Refining a nanobody against an EthD family reductase

The target is an EthD family reductase from an Alphaproteobacteria bacterium.

Target sequence: MSKTLIMVMVEKPESVSDNEFNRLYSDDHIPALLGVPGVHGAKRYKLNKVDGDLDVPTYFALYEVDSAETRSSEAWQTAANSGEWADKVRPLITKRMAITLDPID

Starting nanobody, numbered sequentially along the chain: QVQLVETGGGLVQAGGSLRLSCATSGFTFSLYDAGWYRQAPGKERELVASIAVDEDTYYADSVKGRFTISRDNAKNTISLEMNSLKPDDTAVYYCNIRRNGHPDETNWGQGTQVTVSS

Predicted complex (target, then binder):
Amino acid sequence: MSKTLIMVMVEKPESVSDNEFNRLYSDDHIPALLGVPGVHGAKRYKLNKVDGDLDVPTYFALYEVDSAETRSSEAWQTAANSGEWADKVRPLITKRMAITLDPID
Amino acid sequence: QVQLVETGGGLVQAGGSLRLSCATSGFTFSLYDAGWYRQAPGKERELVASIAVDEDTYYADSVKGRFTISRDNAKNTISLEMNSLKPDDTAVYYCNIRRNGHPDETNWGQGTQVTVSS
């Protein structure tokens, strides 16, 4: 079934180890967001390569959601600002992007 | 040239509300992360809330549930709605912008005083 996708791209802060960053993202942040109404799935990816001149961050999280408004909802904002991720990692992120993709079919 | 102008500070009683506004000009605001910092006398400047280019937000624990940051890219403004104010919120509040992906490209406003009396 076709869903709206939200792709969040972030660069890991230099001051956070790879292990701690990935642990908090996968074990704290993603589970919190999966509890938000309208979020149906989430998968994380690390950039392998870019063919072209785009300057994109290294870490991707893809969320299957009901609509573009899911990410702007109060429930999402509350969940995103919860837990150790919000305390230890989010304040240190200086490069991030988000893209919302609607299904064609 | 880059300009950041804070307004909305003042004296308010505990439990009251204020809305701070920061008007920006002289740059492409939509490319910047934004935030509000505060500095009480004798203390270091501390991050209160931030809002990224993708509108992802962060709040310090001391203000969660009471303060709301927002941005309006069409009007080039950043706002901080402050509710349930406490005397400990008394500080000079500064708006800040920092280019996403270029953390050394940062600018500060002049600050606006918030005083919360009991």

All structures and binding outcomes here are computed predictions, and none has been measured in the lab.

Round 1 changes aspartate 56 to asparagine and tyrosine 59 to glycine in the binder's CDR2 loop. Asp56 forms salt bridges with target Arg90 and Arg96, while the backbone of Tyr59 hydrogen-bonds to target Asn81. Do these substitutions tighten or loosen the modelled complex?

Prediction: They loosen it greatly, leaving no reliable pose. Losing the charge that pairs with two arginines is a plausible cause, though a flexible glycine could also unsettle the loop.

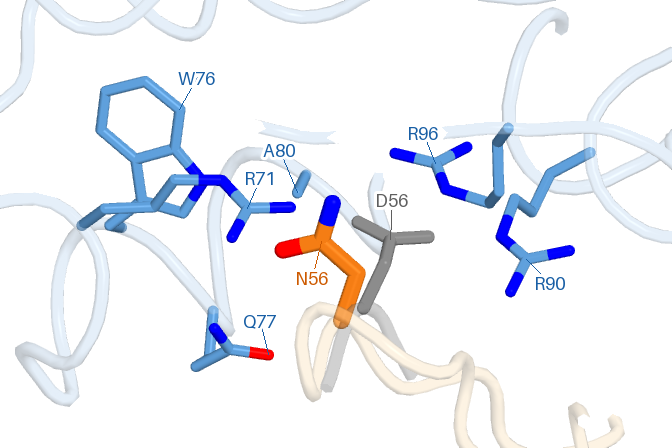
Aspartate 56 to asparagine, overlaid on the earlier pose, with the old side chain gray, the new one orange and target residues, including Arg90 and Arg96, blue. Dashes in these pictures mark polar contacts in a single prediction; only those that persist from model to model count as bonds in the text.

Round 2 changes proline 103 to histidine in CDR3, where the proline rests against target Thr94. Is this a downgrade from the starting design?

Prediction: Yes, a large one. The binder cannot be placed with confidence. Proline's rigid ring may both fit against Thr94 and hold CDR3 in shape.

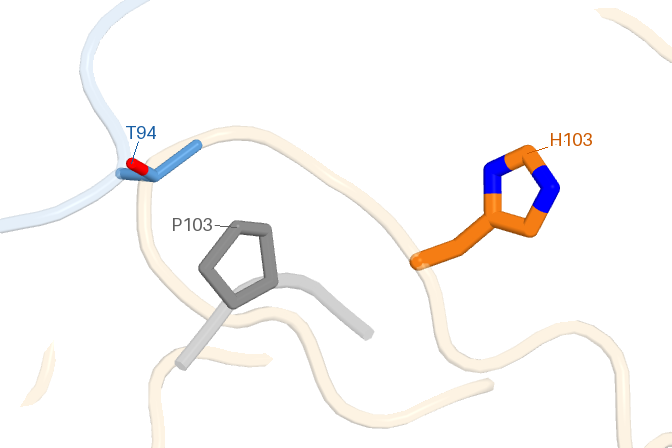
Proline 103 to histidine beside target Thr94, overlaid on the earlier pose.

Round 3 changes tyrosine 59 to leucine, at the CDR2 position whose backbone bonds to target Asn81. Does binding improve?

Prediction: Yes, it improves, and this becomes the best design so far. Leu59 keeps the backbone bond, and binder Asp54 gains contact with target Met97. The aromatic ring seems dispensable, although the local contacts do not explain why leucine does better.

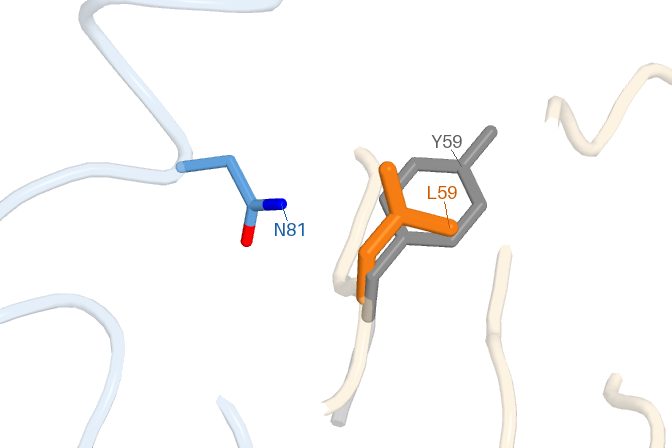
Tyrosine 59 to leucine beside target Asn81.

Round 4 changes the new leucine 59 to histidine, again at the backbone link to target Asn81. Is this variant going to bind worse?

Prediction: Yes, worse. His59 only grazes Asn81, and the hydrogen bond is gone. The side chain probably influences where the backbone sits, so even a backbone bond can depend on it.

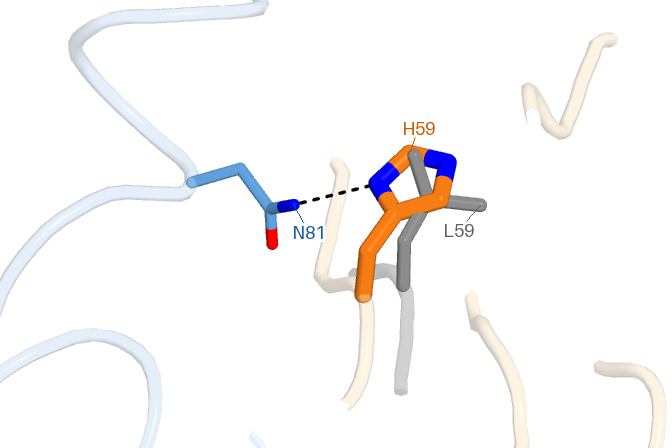
Leucine 59 to histidine beside target Asn81.

Round 5 changes tyrosine 58 to glutamate in CDR2 and asparagine 100 to arginine in CDR3. Tyr58 lies against target Pro91. Asn100 leans on target Lys95 and hydrogen-bonds to the backbone of target Arg96. What's the verdict?

Prediction: Very unfavorable, with much weaker binding and no dependable pose. Glutamate removes a ring from beside Pro91, and arginine brings positive charge toward Lys95. Either could be responsible.

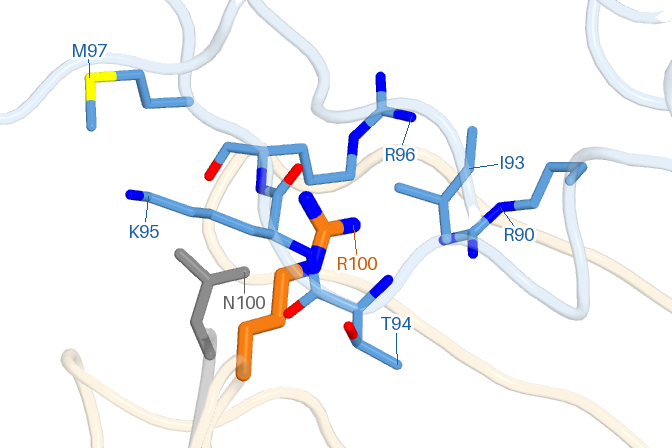
Asparagine 100 to arginine near target Lys95 and Arg96, overlaid on the earlier pose.

Round 6 changes tyrosine 58 to glycine and leucine 59 to tryptophan. These CDR2 neighbors contact target Pro91 and Asn81, respectively. Is binding preserved, improved or reduced?

Prediction: Reduced. Trp59 presses against Asn81, but Gly58 only brushes that residue and target Arg90. Binder Lys64, in the framework, loses its hydrogen bond to the Asn81 backbone and its salt bridge with target Asp87. Removing one ring and adding a larger one next door may shift this edge of the interface.

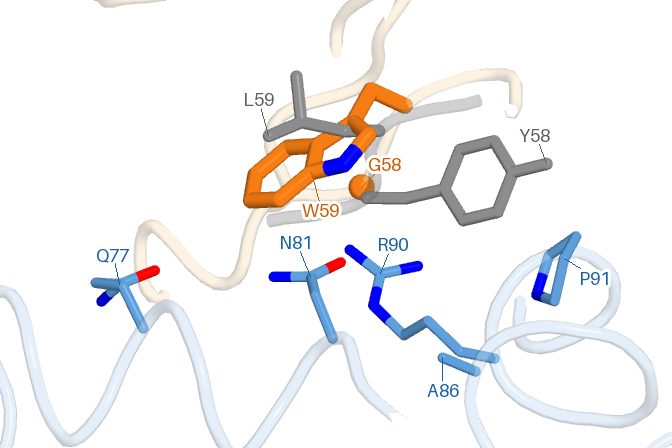
Tyrosine 58 to glycine and leucine 59 to tryptophan, with target Asn81, Arg90 and Pro91.

Round 7 changes aspartate 54 to tryptophan in CDR2. Asp54 forms salt bridges with target Arg71 and Arg96 and fits against Met97 and Ala98 on a target strand. Does the modelled complex tighten or loosen?

Prediction: It loosens sharply, and no convincing pose emerges. Tryptophan cannot pair with the arginines by charge, and it is probably too bulky for this spot.

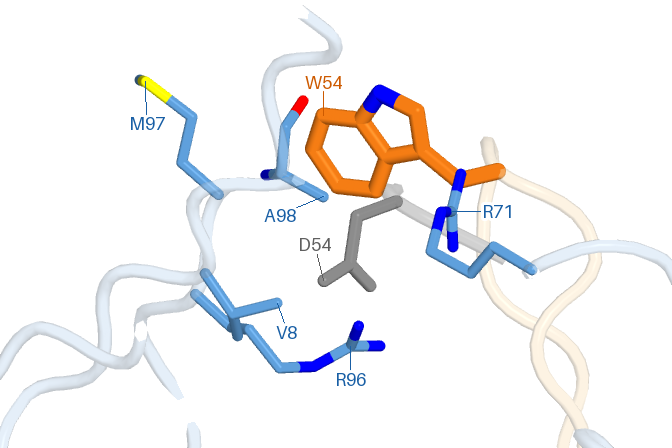
Aspartate 54 to tryptophan among target Arg71, Arg96, Met97 and Ala98.

Round 8 changes aspartate 33 to isoleucine in CDR1 and threonine 57 to valine in CDR2. Asp33 lightly touches target Thr94, and Thr57 here skims target Gln77, Asn81 and Arg90. Should this count as a downgrade from the best design so far?

Prediction: Yes, a severe one, with the binder's placement uncertain. Valine resembles threonine but lacks the hydroxyl that suits those polar neighbors. That may matter, as may the lost charge at position 33.

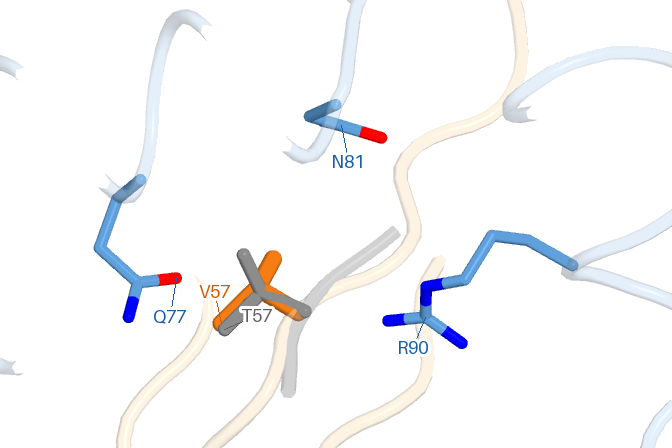
Threonine 57 to valine near target Gln77, Asn81 and Arg90.

Round 9 changes arginine 99 to serine and glycine 101 to lysine in CDR3. Arg99 hardly reaches target Thr94, whereas Gly101 bonds to it backbone to backbone. Does this version bind better?

Prediction: No, binding declines steeply, and there is no trustworthy pose. Glycine may permit a backbone shape that the bond needs, although the loss of Arg99 could also contribute.

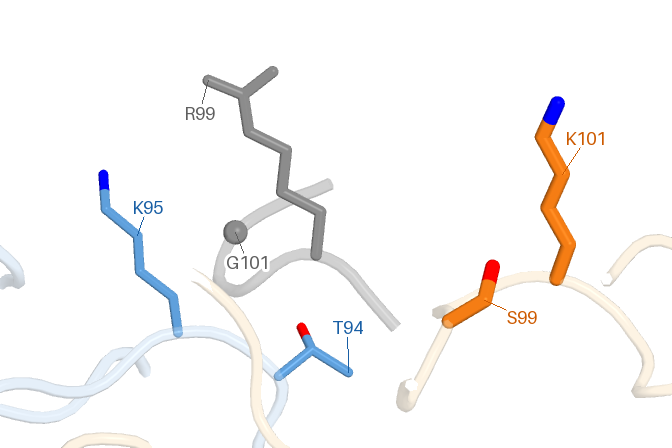
Glycine 101 to lysine and arginine 99 to serine near target Thr94 and Lys95, overlaid on the earlier pose.

Round 10 changes valine 53 to proline in CDR2. The valine makes only glancing contact with target Arg96. Will the variant bind worse?

Prediction: Yes, far worse, with no settled pose. So faint a contact hardly explains this. Proline restricts the backbone and removes its amide hydrogen, which may distort the loop carrying binder Asp54.

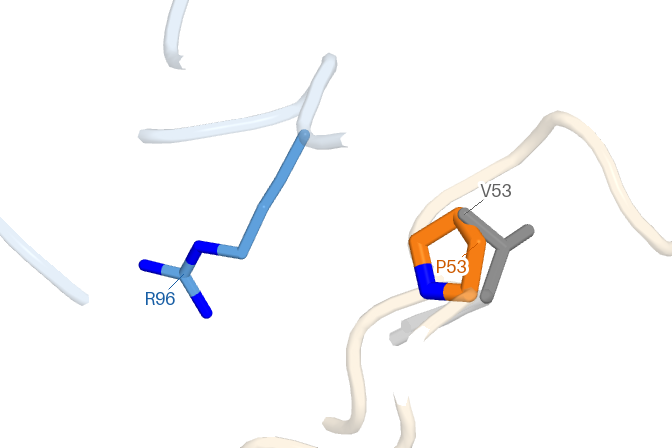
Valine 53 to proline beside target Arg96.

Round 11 changes asparagine 100 to aspartate, where CDR3 meets target Lys95 and the backbone of target Arg96. What's the verdict on this substitution?

Prediction: Strongly unfavorable, with far weaker binding and no reliable pose. A negative charge beside lysine looks attractive, but aspartate's side chain cannot donate a hydrogen bond. The likely loss is asparagine's bond to a backbone carbonyl of the target strand.

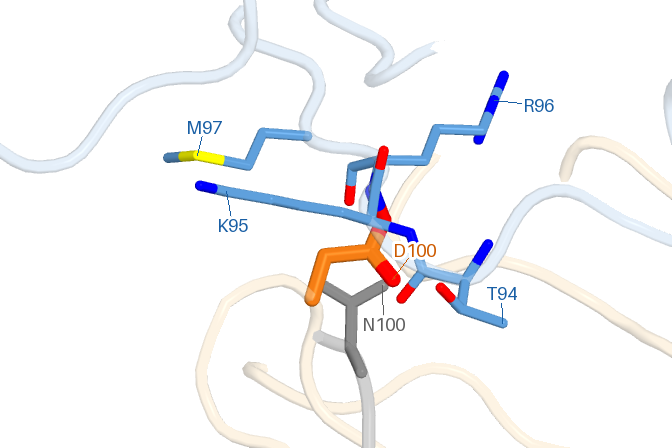
Asparagine 100 to aspartate near target Thr94, Lys95 and Arg96.

Round 12 changes alanine 34 to glycine in CDR1 and glutamate 55 to lysine in CDR2. Neither original residue touches the target consistently. Is binding preserved, improved or reduced?

Prediction: Improved, and both substitutions join Leu59 in the best design so far. Gly34 still makes no steady contact, and Lys55 just reaches target Gln77. Elsewhere, binder Lys64 now rests against target Asn81, and binder Arg98 against target Thr94. The benefit may be an indirect adjustment of fit, and neither substitution can be credited alone.

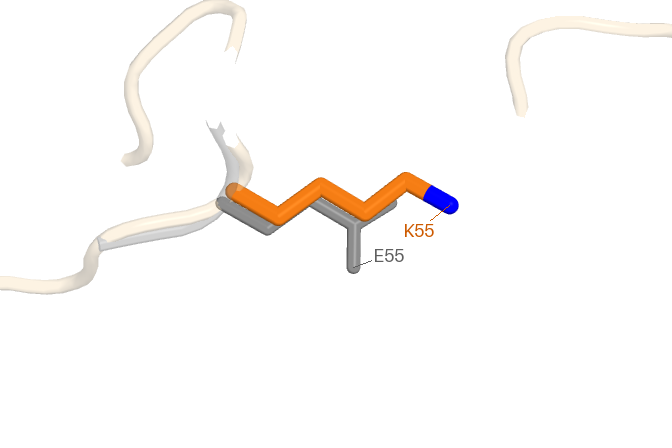
Glutamate 55 to lysine, with no target residue close enough to draw.

Round 13 changes tyrosine 58 to aspartate. The CDR2 ring currently lies against target Arg90 and Pro91, both in a helix. Does this tighten or loosen the modelled complex?

Prediction: It loosens it. Asp58 gains a salt bridge with Arg90, but the ring's packing disappears, as does that of binder Arg98 on target Thr94. Covering this surface seems to be worth more than another charge pair.

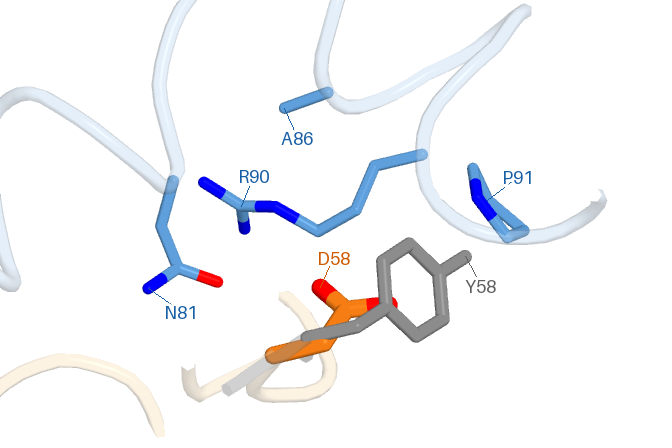
Tyrosine 58 to aspartate near target Arg90 and Pro91.

Round 14 changes serine 50 to asparagine and tyrosine 58 to histidine, both in CDR2. Ser50 has no lasting target contact, while Tyr58 covers target Arg90 and Pro91. Is this a downgrade?

Prediction: No, an upgrade, and both substitutions carry forward. Asn50 hydrogen-bonds to Arg90. His58 keeps the ring contacts and adds a hydrogen bond to the backbone of target Ala86. Binder Asp56 stops packing against Arg90 but retains its salt bridge. The new hydrogen bonds plausibly explain the gain, though their shares are unknown.

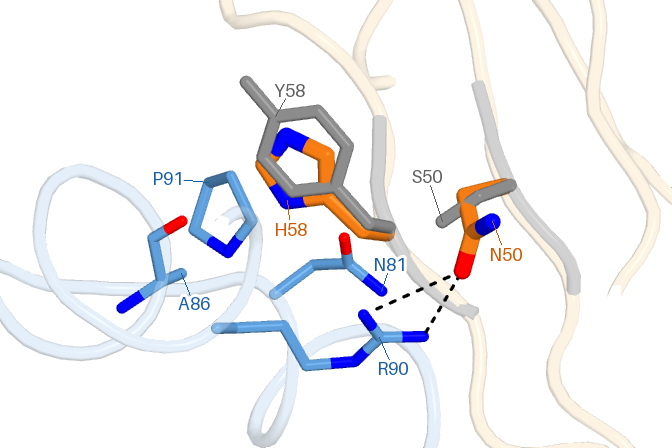
Tyrosine 58 to histidine and serine 50 to asparagine, with target Ala86, Arg90 and Pro91.

Round 15 changes aspartate 56 to serine in CDR2 and asparagine 100 to leucine in CDR3. Asp56 bridges target Arg90 and Arg96, and Asn100 bonds to the latter's backbone. Does binding improve on the best design so far?

Prediction: No, it falls a long way, and the pose is unresolved. Serine has no charge and leucine's side chain cannot hydrogen-bond, so both loops probably lose an anchor.

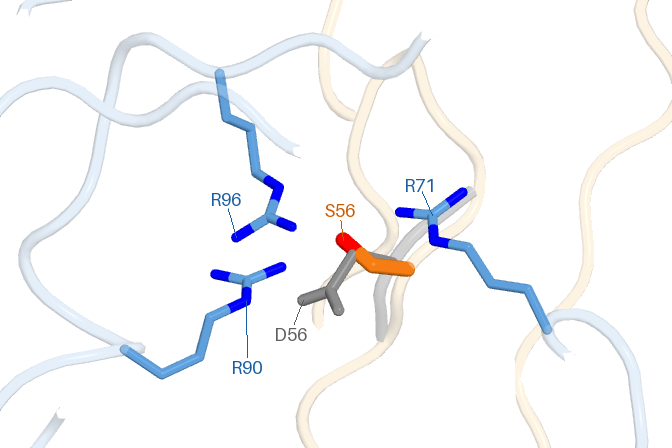
Aspartate 56 to serine near target Arg71, Arg90 and Arg96, overlaid on the earlier pose.

Round 16 changes aspartate 56 to asparagine alone, at the same salt bridges to target Arg90 and Arg96. Is it going to bind worse?

Prediction: Yes, much worse, with no credible pose. Asparagine is nearly the same size as aspartate, which points to the charge as the important feature. This substitution may also have been enough to cause the result in round 1.

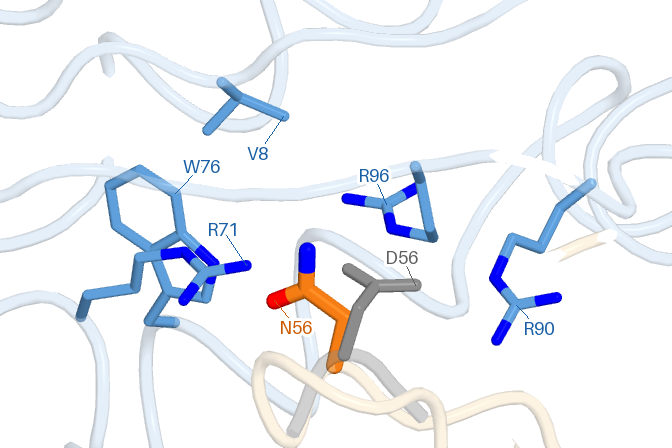
Aspartate 56 to asparagine near target Arg90 and Arg96, overlaid on the earlier pose.

Round 17 changes aspartate 33 to lysine in CDR1 and threonine 57 to asparagine in CDR2. Asp33 grazes target Thr94, and Thr57 now hydrogen-bonds to target Gln77 and Asn81. What's the verdict?

Prediction: Heavily unfavorable, with much weaker binding and no clear placement. Lysine may be repelled by this positively charged face, or asparagine may miss threonine's bonding geometry. The two effects cannot be separated.

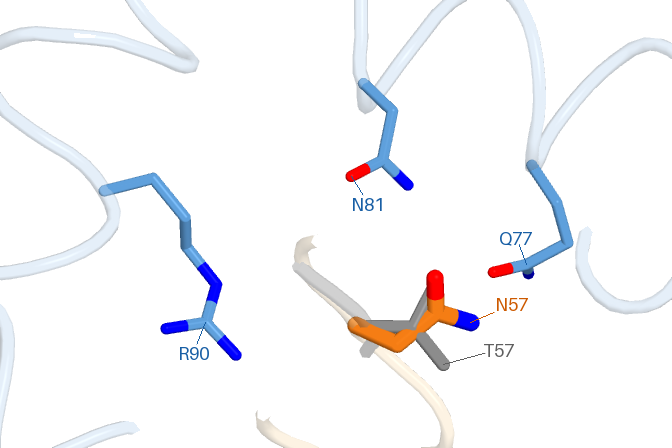
Threonine 57 to asparagine near target Gln77, Asn81 and Arg90, overlaid on the earlier pose.

The best design overall comes from round 14 and is predicted to bind far better than the start, with a confidently modelled interface. It combines alanine 34 to glycine, serine 50 to asparagine, glutamate 55 to lysine, tyrosine 58 to histidine and tyrosine 59 to leucine.

Final sequence: QVQLVETGGGLVQAGGSLRLSCATSGFTFSLYDGGWYRQAPGKERELVANIAVDKDTHLADSVKGRFTISRDNAKNTISLEMNSLKPDDTAVYYCNIRRNGHPDETNWGQGTQVTVSS

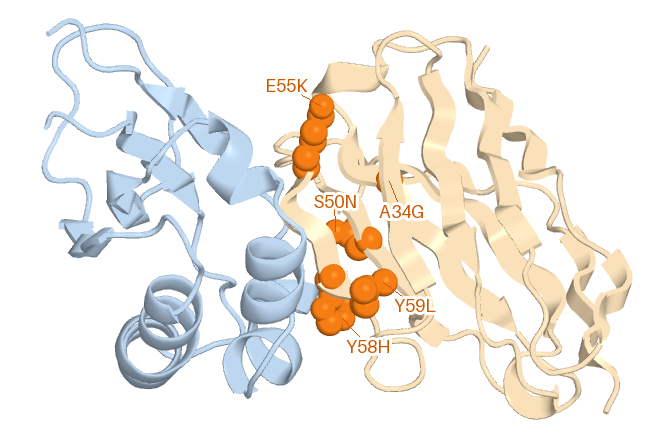
The whole final complex, with the target pale blue, the binder pale orange and side chains that differ from the start as orange spheres.

Against this target, the predictions favor a binder whose CDR2 meets target Arg71, Arg90 and Arg96 with compact negative side chains, Asp54 and Asp56. They favor a ring at binder position 58 over target Arg90 and Pro91, with histidine alongside Asn50 the best combination tried. Binder Thr57, Leu59 and Lys64 engage the helical surface around target Asn81, and leucine does better at 59 than tyrosine or histidine. In CDR3, the preference is for a hydrogen bond donor, Asn100, with Gly101 and Pro103, along target residues 94 to 96. Binder Gly34 and Lys55 help as a pair despite little direct contact.

The predictions argue against neutralizing Asp56, putting a bulky neutral residue at 54, placing proline at 53 or trading Pro103 for histidine. They also discourage adding acids simply because the target face is positive: aspartate weakens modelled binding at both 58 and 100, where packing and hydrogen bonding appear to matter more than charge.